The target was a bacterial pantoate--beta-alanine ligase (AMP-forming).

Target sequence: MYASDFTTYVNMTGVTEELCGKSRPVHFKGVCTVVTKLFNIVKPDNAYFGQKDAQQLAVIRRMVRDLNIDVNVVGCPIIREKDGLAKSSRNTYLSTEERSAAVVLSKAVSLGKKMISDGETSTLKIVSAMKNLIKEEPIARIDYVEAVDADSIEHADTTQGRRVLFAEAVFIGKTRLIDNFVAE

Starting minibinder sequence: LKTKKQILKEVAQVLKEFAEFMKDDPDFDPDDDDNMIIDAERDPETGEVTGVTITGWKEVTVQ

Modelled complex:
Amino acid sequence: MYASDFTTYVNMTGVTEELCGKSRPVHFKGVCTVVTKLFNIVKPDNAYFGQKDAQQLAVIRRMVRDLNIDVNVVGCPIIREKDGLAKSSRNTYLSTEERSAAVVLSKAVSLGKKMISDGETSTLKIVSAMKNLIKEEPIARIDYVEAVDADSIEHADTTQGRRVLFAEAVFIGKTRLIDNFVAE
Amino acid sequence: LKTKKQILKEVAQVLKEFAEFMKDDPDFDPDDDDNMIIDAERDPETGEVTGVTITGWKEVTVQ
């Protein structure tokens, strides 16, 4: 039984302070705390987290490393609709028109991947192209499009030398959707 | 050593309190089913449950 007076939390710095900005520190304190409690109760060999929330996956991996937690953290590939939209329960909030517009998120991912495949290494150029594509959709409002180190979530200037996460958060109407890819 | 039933009961209680803790967080959606999966496995020598699969922020029973 968890009493209303519990005072113990798991909190992290750095990795939790990027991408979603200041509002994410409270969110990730809750996530890290509950995941630690579940690991202590269940004592699993494996824990699986979807790649769609890439920052959450990175946060949990760092927590497990730093606290010497004996759990294998496994990232799961993003599951997509036939048109490329990342599957999410949030998709059910979209109107017919909004659902059609939402594919711009996966189109931006495809554009970023193609630019890298064609030899582009500047994260600024890739992010700018992705933003411009998303802006062509009149009902889309960008929260962020950023390129970061896939493990530390710190800003990355180039695709070379490490794993780079390209992450986007976009409002389609009132619904906030996310997508990403990792360049290695 | 906790039984599978005891583990599942504790997990359900923790997830319920987590949802209450997070209720005012705009980034939290308790119905988002791709947030987390925790696998449950048996020790082949003792038969003890060593983990439980939890999908999203909802309890999922391991078969």

All structures and binding effects described here were predicted by computation, not measured in a laboratory.

## Candidate 1

D25L+F28L gave a predicted loss. The binder's loop residue Asp25 had hydrogen-bonded to target His27, whereas leucine could only rest against target Val26. Position 28 contributed little in either form, so the missing hydrogen bond was a plausible cause. The starting design remained the parent sequence.

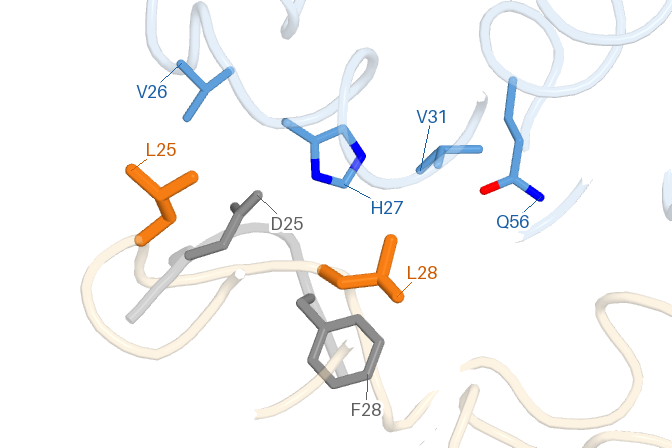
D25L+F28L near target Val26 and His27, with old side chains gray, new ones orange and target residues blue. Here and below, any dashes link polar atoms that lie close in one sampled model; the discussion ignores those that don't recur across predictions.

## Candidate 2

V11P+M36I came out far behind in the prediction and was dropped. Binder Val11, in the first helix, and Met36, in the first strand, had both touched target Leu38. The variant could not be placed reliably, though proline's tendency to break helices suggested an explanation.

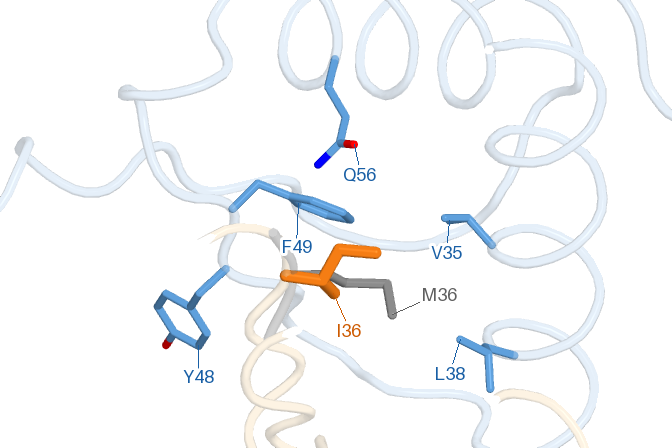
M36I near target Leu38 and Phe49.

## Candidate 3

F21Y+F28M left the prediction about level and was not kept. On the binder's helix, Tyr21 retained phenylalanine's contacts with target Tyr9 and Gly30 and also reached Val26, while Met28 settled against target His27. The aromatic site appeared to have room for a hydroxyl.

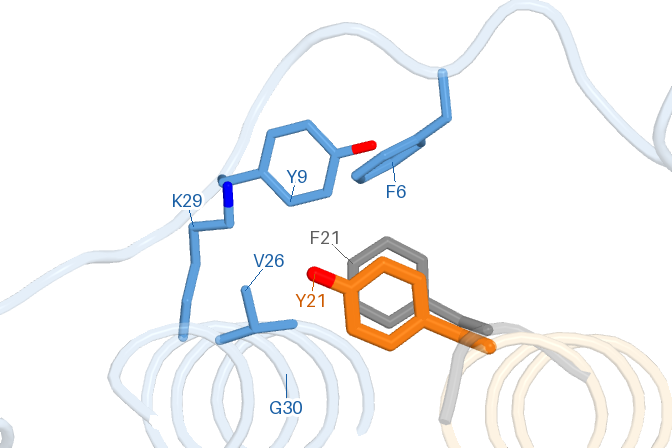
F21Y near target Tyr9, Val26 and Gly30.

## Candidate 4

With F18H+I54L, predicted binding hardly changed, and the parent sequence stood. Binder His18 still covered target Gly30 and Val34 but no longer Val31, and Leu54 met target Leu38 as isoleucine had. A smaller, more polar ring seemed tolerable at 18.

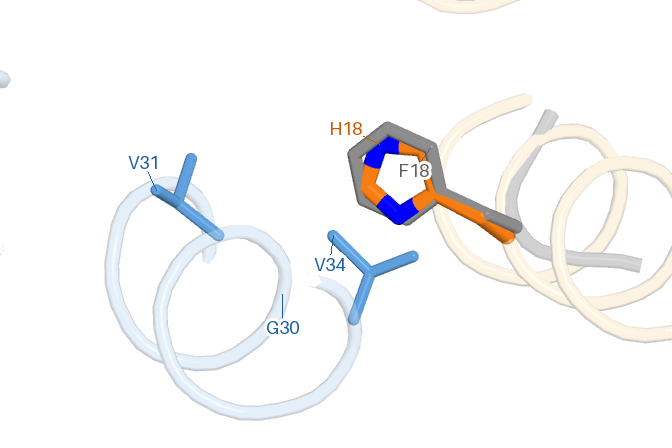
F18H near target Gly30, Val31 and Val34.

## Candidate 5

Q13I+M36F produced a predicted gain and became the parent sequence. Binder Phe36 lay against target Leu38 and Phe49, like methionine before it, and a rigid ring may have filled this hydrophobic site better. Ile13 made no lasting contact. Elsewhere, binder Ile7 reached target Ile41, and binder Arg42 hydrogen-bonded to the backbone of target Val42.

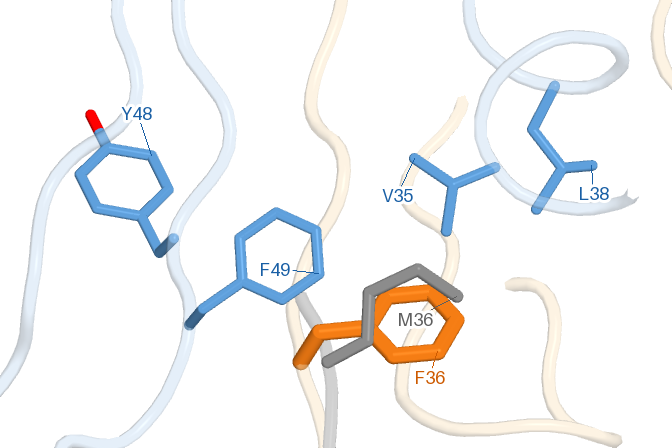
M36F near target Leu38 and Phe49.

## Candidate 6

F18A+M22L was predicted to destabilize the complex and was set aside. Of target Gly30, Val31 and Val34, which binder Phe18 had covered, alanine reached only the last. Leu22 preserved methionine's contact with target His27. Since histidine had been tolerated at 18, losing the ring altogether was the likelier problem.

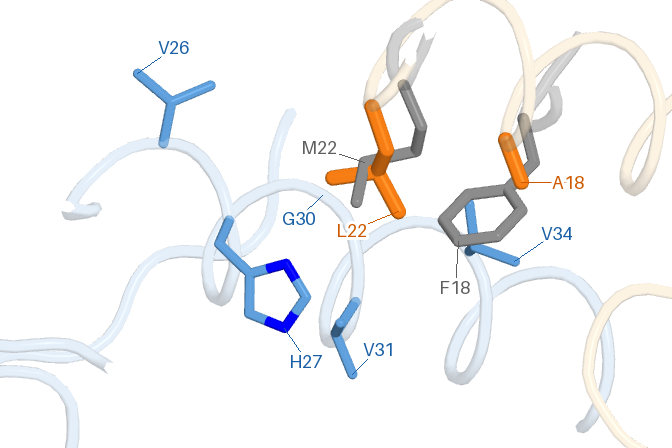
F18A+M22L near target His27, Gly30, Val31 and Val34.

## Candidate 7

F36Y+A40W fell behind the parent sequence in the prediction. Binder Tyr36 only grazed target Tyr48 and Phe49, giving up phenylalanine's packing against Leu38, perhaps because its hydroxyl suited the nonpolar site poorly. Trp40 added bulk to the strand without finding a partner. Neither swap was kept.

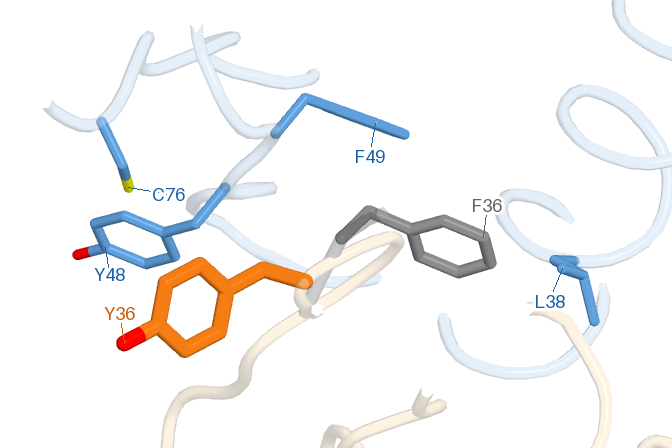
F36Y near target Leu38, Tyr48 and Phe49.

## Candidate 8

A predicted loss ruled out E20K+I38M. Reversing the charge at binder position 20 removed a contact with target Tyr2. Met38 touched the same pocket as isoleucine, formed by target Leu38, Phe39, Val42 and Pro44, so the contacts did not clearly single out either swap.

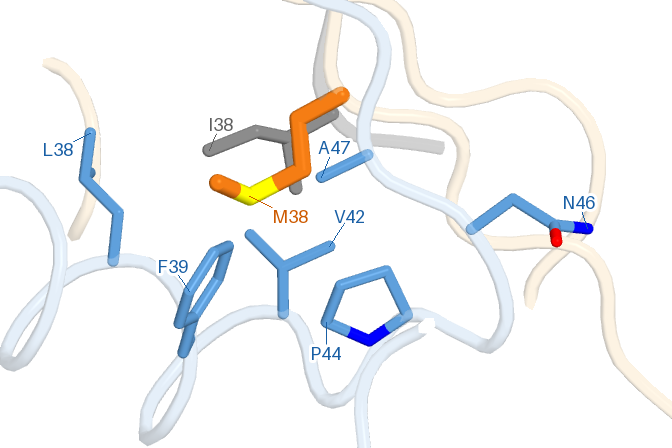
I38M near target Leu38, Phe39, Val42 and Pro44.

## Candidate 9

E10I+W57V brought a large predicted loss and was discarded, with no dependable binding arrangement found. Binder Glu10 had leaned on target Ile41, and Trp57 had spanned target Val31, Val34 and Val35. Valine was probably too small to cover that hydrophobic patch, although the swaps were not tested separately.

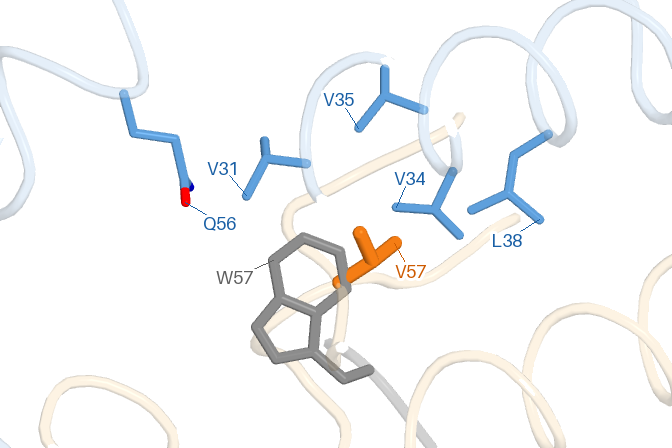
W57V near target Val31, Val34 and Val35, with the variant laid onto the earlier design's pose.

## Candidate 10

M22Q+D32W was predicted to destabilize the complex greatly and went no further. Binder Gln22 traded methionine's packing on target His27 for a hydrogen bond. Trp32 found no stable contact in a loop where aspartate had brushed target Ser88 and Ser89. Binder Ile7 and Leu15 also lost hydrophobic contacts, suggesting a wider disturbance of the helix's fit.

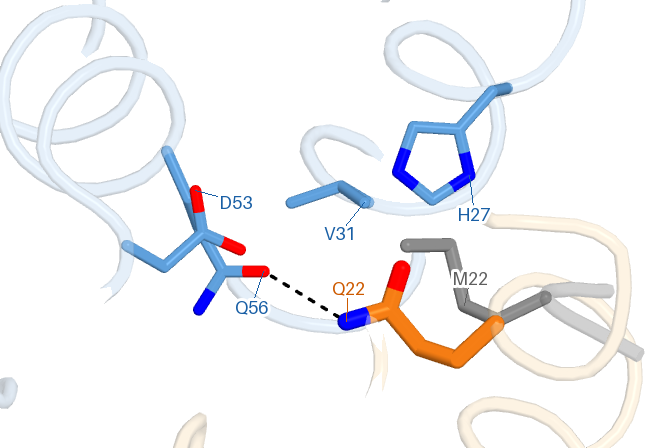
M22Q near target His27, with the old binder laid onto the new pose.

## Candidate 11

E10A+E17M finished far behind in the prediction and was rejected. Binder Ala10 still touched target Ile41. Met17 reached target Phe6 but gave up glutamate's contact with Tyr2 and its salt bridge to Lys37, and the new nonpolar contact may not have repaid that lost charge pairing.

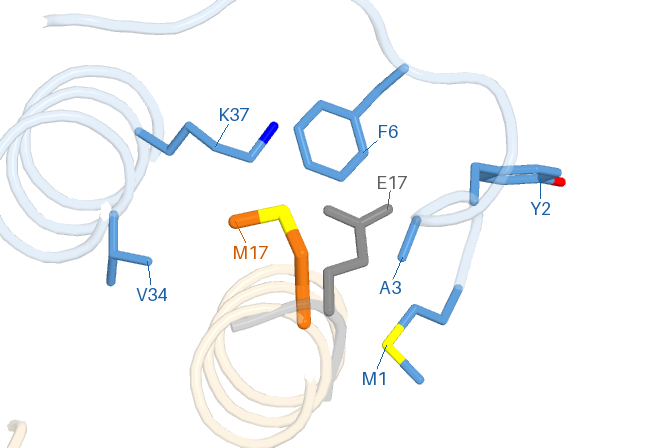
E17M near target Tyr2, Phe6 and Lys37.

## Candidate 12

For M22L+F36L the predicted loss was large, so the parent sequence stayed. Binder Leu36 held on to target Phe49 but not Leu38, consistent with an underfilled site. Leu22 sat on target Val26 instead of His27, and binder Asp25 lost its hydrogen bond to that histidine.

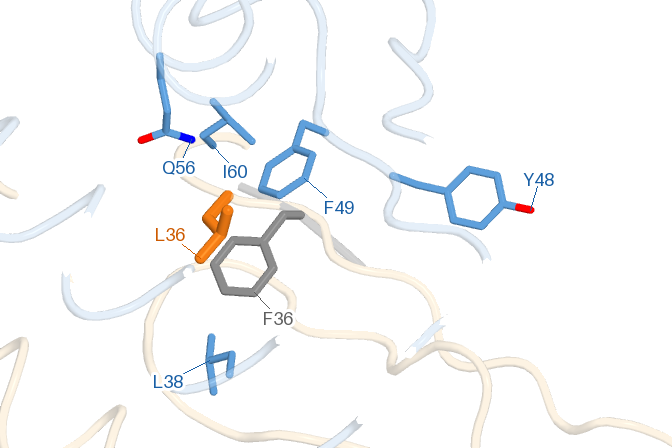
F36L near target Leu38 and Phe49.

## Candidate 13

F36M+R42M came out far behind in the prediction and was not retained. Restoring methionine at binder position 36 preserved contact with target Leu38 and Phe49. Met42, however, could not replace arginine's hydrogen bonds to the backbone of target Val42 and Lys43. Losing either the ring or those bonds could have contributed.

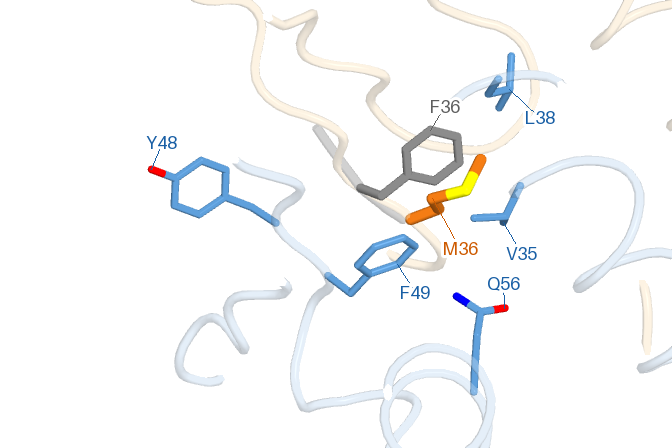
F36M near target Leu38 and Phe49.

## Candidate 14

D39L+R42K was predicted to stabilize the complex and became the parent sequence. Binder Asp39 had scarcely met the target, but leucine entered the pocket of target Leu38, Phe39, Val42, Pro44 and Ala47, much of it previously occupied by binder Ile38. The strand apparently slid by one residue, with Ile38 taking over the backbone pairing to target Tyr48.

Binder Lys42 made a backbone hydrogen bond to target Asp45 in place of arginine's bonds, and binder Asp34 gained hydrogen bonds to target Ser88 and Ser89. Burying the leucine plausibly favored this arrangement.

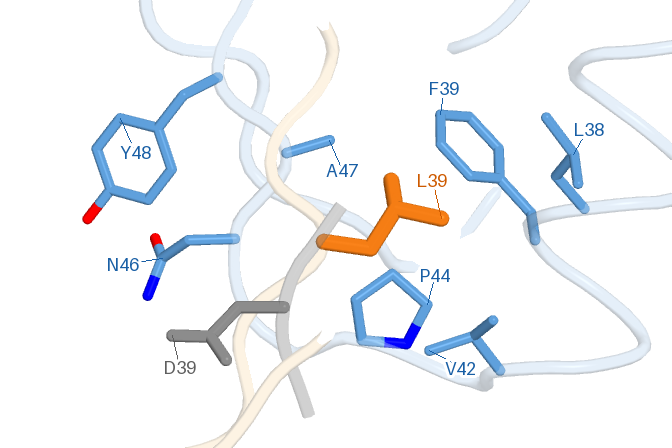
D39L near target Leu38, Phe39, Val42, Pro44 and Ala47.

## Candidate 15

A40E+E41R yielded a predicted gain and was carried forward. Binder Glu40 kept alanine's backbone pairing with target Asp45 and Asn46 and added another hydrogen bond to Asn46. Binder Arg41 lay along target Lys43, whereas glutamate had just skimmed Asp45. The extra bond, or removing a negative charge near that aspartate, may have helped.

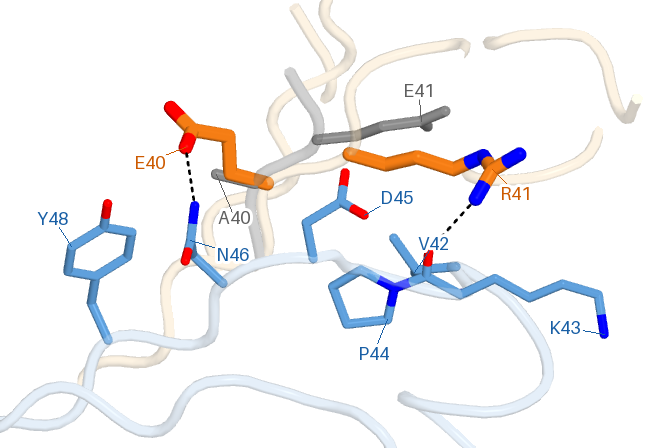
A40E+E41R near target Lys43, Asp45 and Asn46.

## Candidate 16

I13T+L39E was predicted to destabilize the complex severely and was discarded. Binder Thr13 lost the contact that isoleucine had by then made with target Tyr2. Glu39 left the hydrophobic pocket, probably because burying a charge there was costly. The binder shifted, and its hydrogen bonds to target Ser88 and Gln56 disappeared.

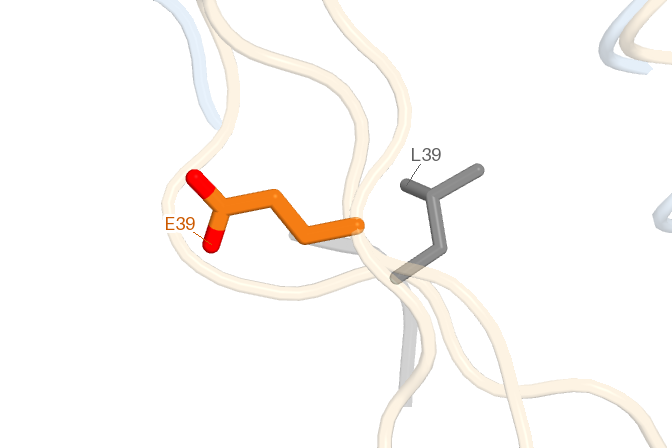
L39E, with the old binder laid onto the new pose and no target residue close enough to be drawn.

## Candidate 17

I38N+L39F made little difference to the prediction and was not adopted. Binder Asn38 maintained both backbone pairing and packing with target Tyr48, and Phe39 touched the same pocket residues as leucine. Position 38 now seemed to accept a polar side chain, and the pocket an aromatic one.

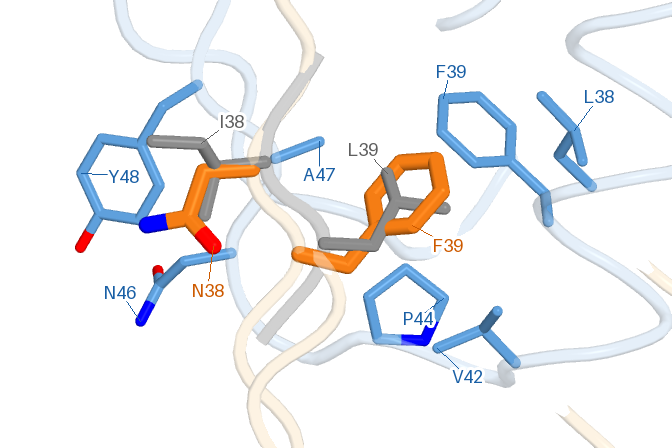
I38N+L39F near target Leu38, Phe39, Val42, Pro44 and Tyr48.

## Final design

Candidate 15 was the best overall, carrying Q13I+M36F+D39L+A40E+E41R+R42K. It came out far ahead of the starting design in the prediction, with a confidently modelled interface.

Final sequence: LKTKKQILKEVAIVLKEFAEFMKDDPDFDPDDDDNFIILERKDPETGEVTGVTITGWKEVTVQ

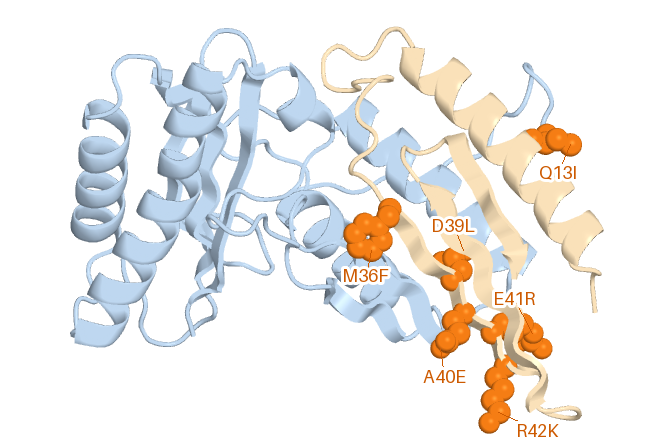
The whole final complex, with the target pale blue, the binder pale orange and side chains that differ from the start as orange spheres.

## What the target wanted

Every candidate combined two swaps, so preferences at single positions remained inferences. The predictions favored a binder strand paired with target Asp45, Asn46 and Tyr48, with leucine or phenylalanine at binder position 39 filling the pocket around target Phe39 and Pro44. Phenylalanine at 36, beside target Phe49, fared better than the alternatives tried. Glu40 and Arg41 suited the strand's polar end.

Along the target's helix from Gly30 to Ile41, the predictions favored hydrophobic cover from binder Val11, Val14, Ile54 and Trp57, with rings at 18 and 21. Around this core, they favored keeping binder Glu17 near target Tyr2 and Lys37, Met22 and Asp25 against target His27, and Asp34 by target Ser88. The changes to avoid were a charge at 39, proline in the binder's helix, small side chains at 18 or 57, and nonpolar replacements for residues that made hydrogen bonds or salt bridges through their side chains.